# Substitutions in a minibinder against a bacterial Fis family transcriptional regulator

Target sequence: MDVTNFLTASPSSVEAFKTANLLKGLGVNAIILGERGTGKLTLARYILPHAPIIDASHFDELLDAIESNNDVIIHKLDNVANLKRLIETIQKHRTRVIATGGGRYSQDQLDEIFTIRLALPPLSERQEDVKILVDAFIKEARETLGKSESFDLAGFLPDLSENAISLRRQVYLHYLFDSINENDLMGIMEHYLEEKLGSNNDYRAFLHLYEVPLIRAGIKRFKSQLQLAERLGLNRNTLRKKIADHSEYKLETKE

Starting binder, 65 residues: MSRETYIDLLLIAISELNNGSEGIEDIVESLLEKSDDPEELREIYEDLYDVFINDDDYYGRRRRR

This is the structural model for those sequences.
Amino acid sequence: MDVTNFLTASPSSVEAFKTANLLKGLGVNAIILGERGTGKLTLARYILPHAPIIDASHFDELLDAIESNNDVIIHKLDNVANLKRLIETIQKHRTRVIATGGGRYSQDQLDEIFTIRLALPPLSERQEDVKILVDAFIKEARETLGKSESFDLAGFLPDLSENAISLRRQVYLHYLFDSINENDLMGIMEHYLEEKLGSNNDYRAFLHLYEVPLIRAGIKRFKSQLQLAERLGLNRNTLRKKIADHSEYKLETKE
Amino acid sequence: MSRETYIDLLLIAISELNNGSEGIEDIVESLLEKSDDPEELREIYEDLYDVFINDDDYYGRRRRR
């Protein structure tokens, strides 16, 4: 999958990608700033495709990598144990570093290591990139899950709360829910129950596995308890009793 | 169970692990042991683990092949 195409759609992504291309040919240090899931590590790896990637929280490993490599990618710089010692080690060995960070450090602190700062805005500000990423993640999910059917975009509202991280997970789960059939659901239930049966009250003890998800889905879909009862084929008193019987699941109800 | 059902179960399991549920790894091992092709399903599980658990701020899929 060619991630570089995704960063050229919005103006801010295009500017970030241009800077990354210059960095491929220069021997200068750079830091990539932005929230989780904005593509920081993807861009760092594009600049230095063969460099080791060391999480800054693993401080001894990081120093060892700087001492023994020409190029190092420092992931999550904000988590470094000792910034002063890191700076000294980089300068001593003249190691090229590309780092990712969330912007914890001041400009003066960053200028001790990094010549160039590259900022990746949140995906909520890069809507053109979101469409490209969705298409890429669908292709990835199809390969991973071994599915050939098309992805139904009807009702798909991108979850950008953790940028690409949440979006990617959302695509995989959406694919799952589009493909689940009744046999899958019955098989899951059978597998679970096979290990749990053995009491003298199993029928009632496991009834929640059917009733709770049914009532939850109905509350979301039908907006009132009276409408829900009608749609389920229950009188209102029967539905109220079932909701009360399942109080530990904290079912939301609307009157 | 069909291969597709095993894959669906693995995806459900990894989503629950991401939400902090306990005992999921044991469930995954039980599913793999009962399947006709545990090696293939383990590869799929590892790819899913990278998507849901190893959040390295990485757009592309990690290479596992």

The site has two parts. A largely nonpolar helical surface, including target L145, Y172, L173 and L176, receives the binder's first and third helices. A pocket formed by the target's G37–G39 loop, L133 and A164 receives the binder's C-terminal loop.

All structures and binding changes here are computed, not measured. Each trial modifies the best design so far, called the incumbent.

## Trial 1: L31Y/Y58F/Y59A

Binder L31 grazes target H191, Y58 lies against target R45, and Y59 fills and hydrogen-bonds to the pocket. When these substitutions enter the incumbent, predicted binding declines. No reliable pose emerges, plausibly because alanine cannot fill the space that Y59 vacates.

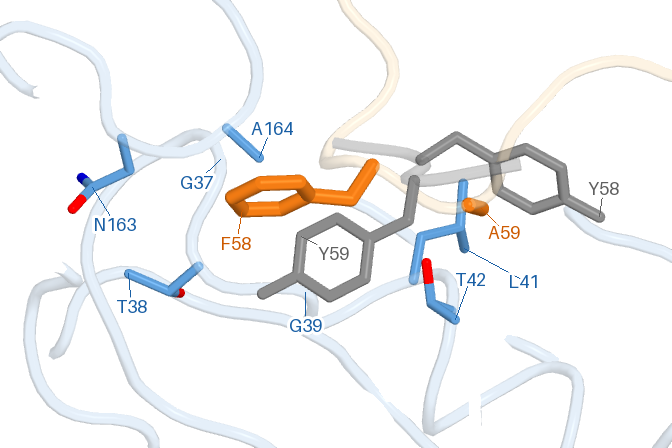
Y59A and Y58F near target G37, T38 and A164, with old side chains gray, new ones orange and target residues blue. These views use one predicted model apiece and draw its polar contacts as dashes; only those that persist from model to model count as bonds in the text.

## Trial 2: L48M/D57N/R61K

Binder L48 touches target Y172, D57 pairs with target K40 and the G37–G39 backbone, and R61 meets target E140 and T144. Carrying these substitutions, the binder is predicted to be weaker. In a shifted pose, M48 adds target L176, N57 bonds only to target T42, and K61 nearly disengages. Losing a carboxylate suited to lysine and backbone amides may contribute.

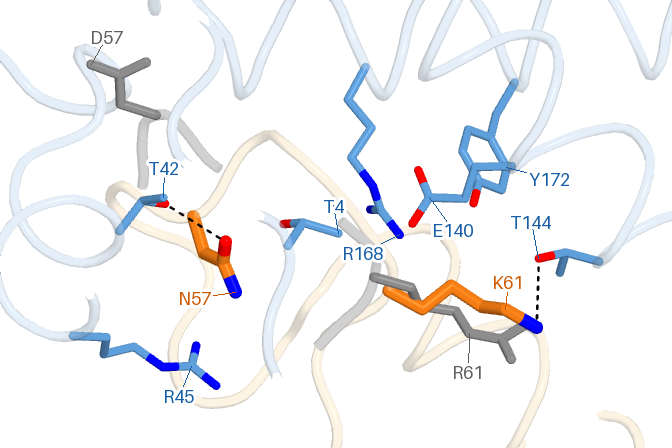
D57N and R61K with target T42, E140 and T144.

## Trial 3: L31S/D57M/Y58N

Binder L31 is peripheral, whereas D57 holds the target loop and Y58 contacts target R45 and R168. The predicted effect is detrimental. The pose is uncertain, but methionine cannot reproduce aspartate's polar bonds, a possible cause.

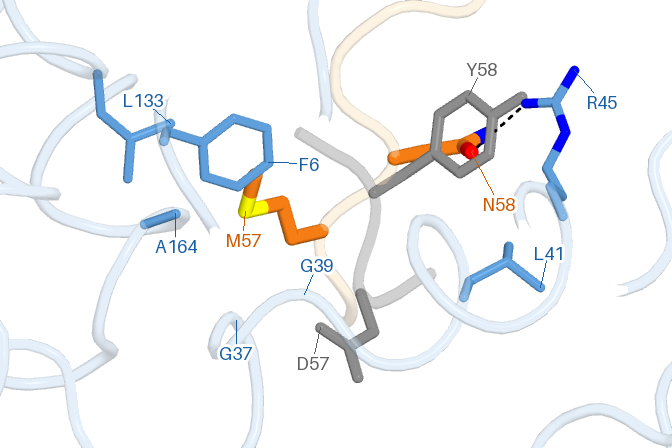
D57M and Y58N with target G37, G39 and R45.

## Trial 4: L11F/D55E/D56W

Binder L11 nestles in the nonpolar surface, D55 pairs with target R36, and D56 brushes target L41 and H75. Given these substitutions, modelled binding drops. The binder moves: F11 meets target I188 and H191, E55 loses the salt bridge, and W56 lies against target I53, D55 and H75. The new aromatic packing apparently fails to repay the losses.

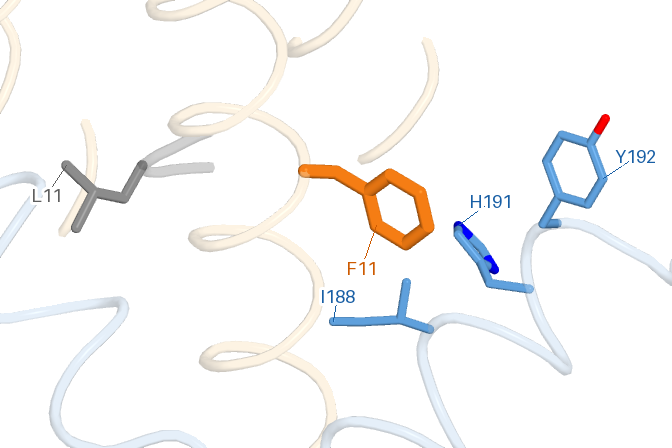
L11F with target I188, H191 and Y192.

## Trial 5: S30E/I44V/F52H

Binder S30 and I44 make only glancing contacts, while F52 rests against target R169, Y172 and L173. When these substitutions are introduced, predicted binding declines sharply, leaving no dependable pose. The smaller, more polar histidine probably suits this hydrophobic patch poorly.

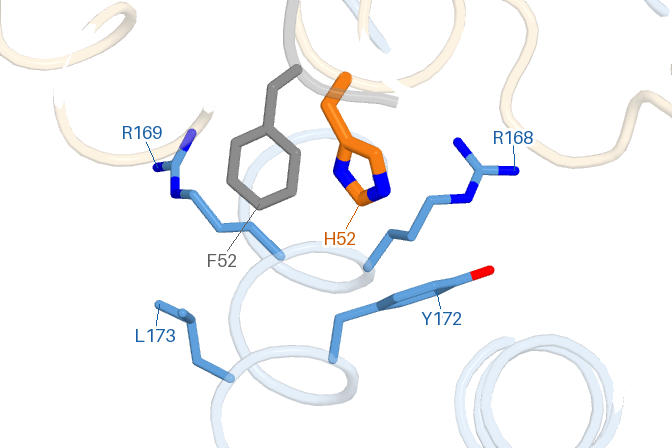
F52H with target R169, Y172 and L173.

## Trial 6: N18K/V51Y/D57S

Binder N18 skims target R169, V51 fits against target R168 and Y172, and D57 grips the target loop. With these substitutions, the binder is expected to be far weaker. It cannot be placed confidently; tyrosine may crowd the valine's niche while serine forfeits a salt bridge.

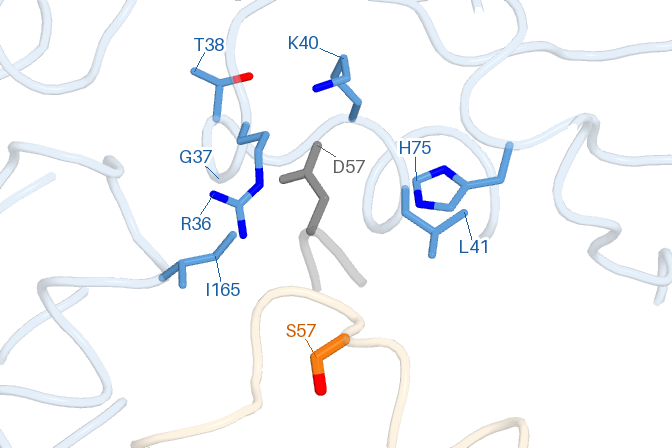
D57S with target G37, T38 and K40.

## Trial 7: R3L/D57E/Y58N

Binder R3 has no stable partner, while D57 and Y58 engage target K40 and R45. The computed effect is unfavorable, and the pose is unresolved. Keeping the charge at 57 is not enough here, perhaps because glutamate is too long or the neighboring ring is missed.

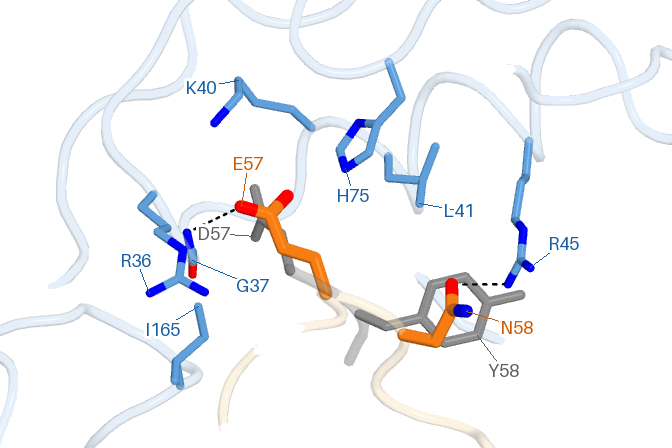
D57E and Y58N with target G37, K40 and R45.

## Trial 8: T5I/I27L/G60P

Binder T5 hydrogen-bonds to target D184, I27 makes no lasting contact, and G60 grazes target E140 and R168. Predicted binding drops with these substitutions. P60 gains target L7, L133, A136 and F137, but I5 loses the hydrogen bond, and the shifted binder's L11 leaves target L145 and Y172. Local packing seems to come at a greater cost elsewhere.

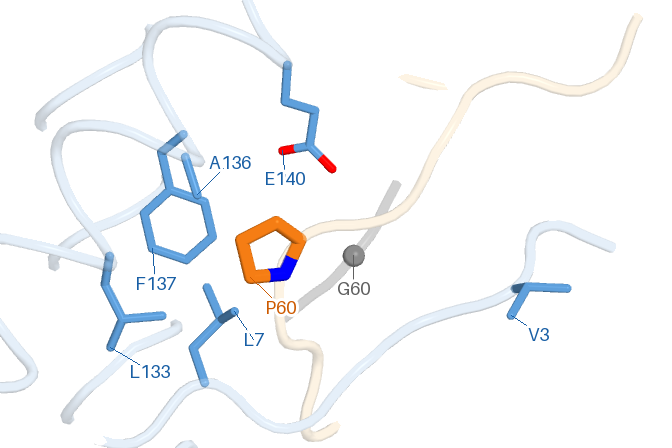
G60P with target L7, L133, A136 and F137.

## Trial 9: K34R/L48V/D57G

Binder K34 brushes target H191, L48 meets target Y172, and D57 bonds to the target loop. When these substitutions are made, modelled binding falls steeply, with no trustworthy pose. Valine's shorter reach and the missing carboxylate could both matter.

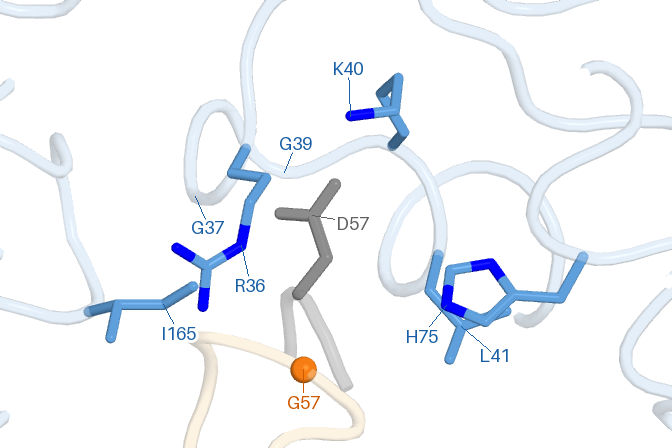
D57G with target G37, G39 and K40.

## Trial 10: L9Y/L11H/V51T

Binder L9 contacts target I188, and both L11 and V51 touch target Y172. Carrying these substitutions, the binder is predicted to be much weaker. Its placement is uncertain, but adding polar groups at three hydrophobic contacts probably makes their burial costly.

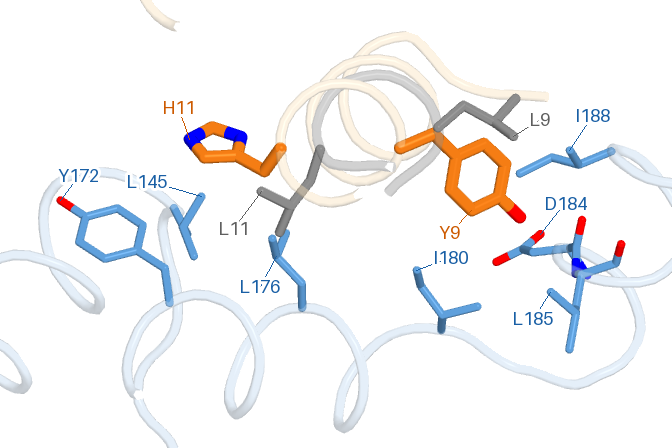
L11H and L9Y with target L145, Y172 and I188.

## Trial 11: L11P/D57P/Y58W

Binder L11 occupies the nonpolar surface, D57 engages the target loop, and Y58 leans on target R45. The predicted effect is strongly detrimental, and no clear pose results. Proline may disrupt the first helix at 11, and it removes the side-chain hydrogen bonding at 57.

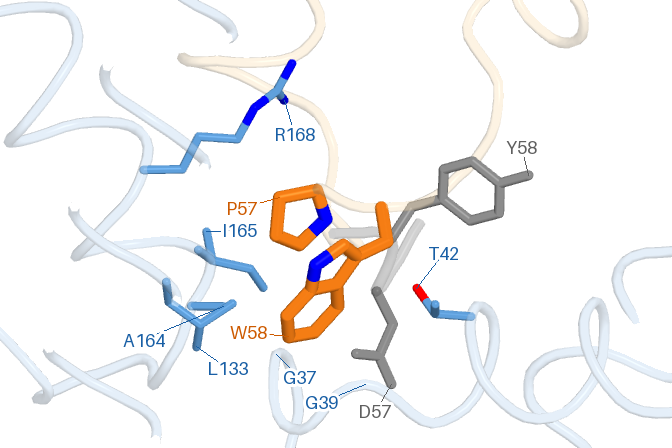
Y58W and D57P with target G37, G39 and R168.

## Trial 12: L11A/L48S/D57H

Binder L11 and L48 share target Y172, while D57 pairs with target K40. Given these substitutions, computed binding drops markedly, without a reliable pose. Trimming both leucines and removing the negative charge probably undermines both parts of the interface.

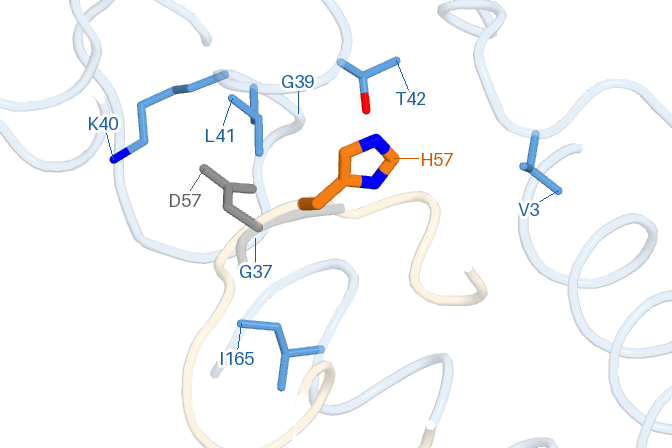
D57H with target G37, G39 and K40.

## Trial 13: Y6Q/I53V/R61P

Binder Y6 and I53 lack steady partners, while R61 touches target E140 and T144. When these substitutions enter the incumbent, still the starting design, predicted binding improves. All three are carried forward.

Q6 hydrogen-bonds to target K147 and the backbone of target L176 and D178; V53 grazes target R169, and P61 disengages. The pose shifts, bringing binder M1, R3 and L10 to target L145, D184 and L176, respectively, while binder D8 loses target K147. Glutamine's amide, both donor and acceptor, plausibly suits this polar edge, although its contribution is not isolated.

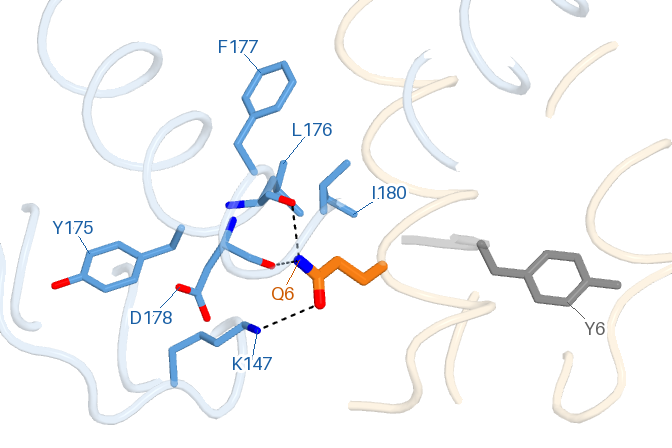
Y6Q with target K147, L176 and D178.

## Trial 14: I24V/Y58F/Y59P

Binder I24 has no regular contact, Y58 now rests on target L41, T42 and R45, and Y59 fills the pocket. Carrying these substitutions, the binder is expected to be weaker than the incumbent. F58 meets target R168, while V24 and P59 hold nothing. The likely cost is losing the pocket's ring without a replacement.

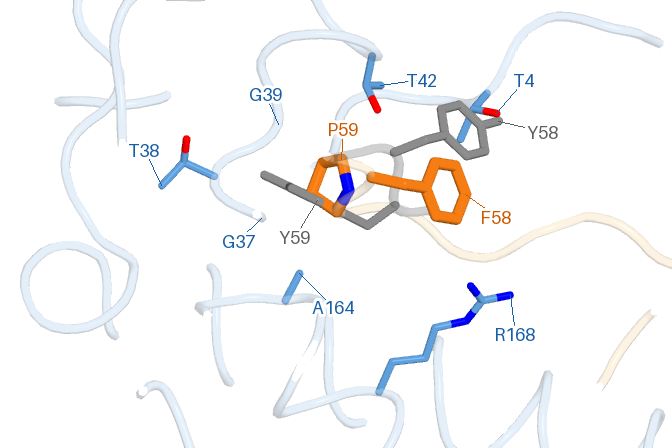
Y59P and Y58F with target G37, A164 and R168.

## Trial 15: E16M/Y58F/Y59P

Binder E16 has no stable partner; Y58 again starts against target L41, T42 and R45, and Y59 in the pocket. The predicted effect is strongly favorable, and this variant becomes the incumbent.

F58 takes over the pocket, contacting target G37, G39, L133 and A164, while P59 skims target R168. A phenyl ring probably fits well against the glycine backbone and nonpolar side chains. Yet trial 14 shares both loop substitutions, and neither M16 nor residue 24 steadily touches the target, so the contacts do not explain why the ring settles differently.

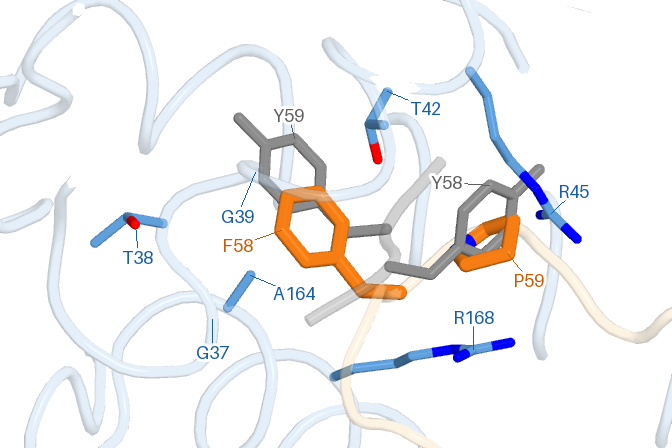
Y59P and Y58F with target G37, G39 and A164.

## Trial 16: V28F/L41F/I44T

Binder V28 and L41 make no persistent target contact, and I44 brushes target T144 and L145. Given these substitutions, predicted binding stays about level, and the incumbent is retained. Neither phenylalanine engages the target and T44 remains marginal, which probably explains the tolerance.

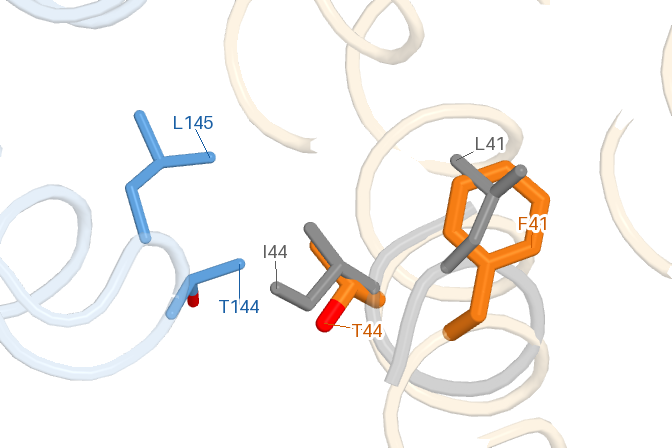
I44T and L41F with target T144 and L145.

## Trial 17: F52Q/D57M/F58S

Binder F52 lies on target R169, Y172 and L173, D57 now only grazes target L41 and T42, and F58 occupies the pocket. When these substitutions are introduced, predicted binding declines severely. No convincing pose remains, most likely because both aromatic anchors are gone.

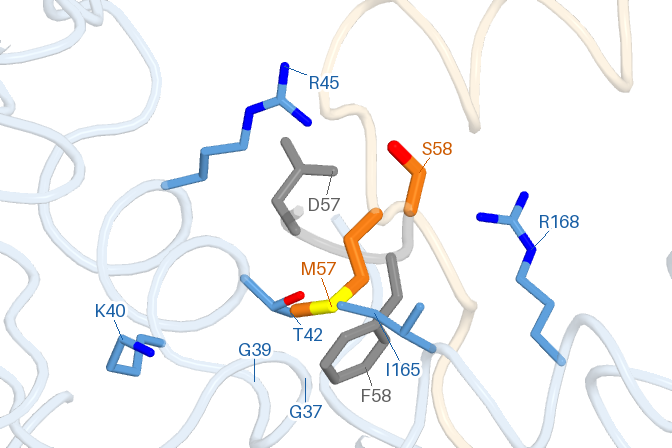
D57M and F58S with target G37, G39 and T42.

## Trial 18: I7F/A13K/D55G

Binder I7 rests on target I180; A13 lightly touches target L173 and L176, as D55 does target R36 and I165. Carrying these substitutions, the binder is predicted to be far weaker. F7 moves to target G187, I188 and H191, K13 meets target L176, and G55 disengages. The larger ring may drive the accompanying shift, which costs binder M1 and R3 their partners.

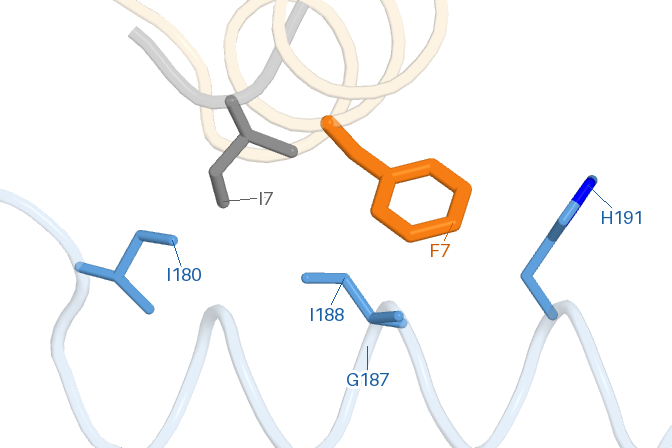
I7F with target I180, I188 and H191.

## The resulting design

The best design comes from trial 15 and carries Y6Q/E16M/I53V/Y58F/Y59P/R61P. It is predicted to bind far better than the start, through a confidently modelled interface.

Final sequence: MSRETQIDLLLIAISMLNNGSEGIEDIVESLLEKSDDPEELREIYEDLYDVFVNDDDFPGPRRRR

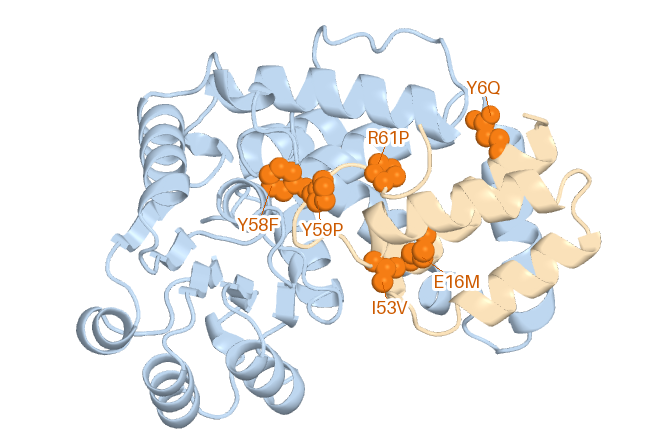
The final complex, with the target pale blue, the binder pale orange and side chains that differ from the start as orange spheres.

## What the target asks of a binder

The predictions favor an aromatic ring in the pocket of target G37, G39, L133 and A164, supplied first by binder Y59 and finally by F58. They also favor hydrophobic side chains on the helical surface: binder L48, V51 and F52 around target Y172, I7 and L10 near target I180, and M1 on target L145. At the polar edge, binder Q6 supplies hydrogen bonds and R3 a positive partner for target D184.

Because substitutions come in groups, the cautions are inferences. The predictions disfavor emptying the pocket, making hydrophobic contacts polar, and enlarging binder residues 7 or 11. Every variant replacing D57 fares worse, although that residue makes little contact in the final pose. New packing appears worthwhile only when the binder can adopt it without giving up more elsewhere.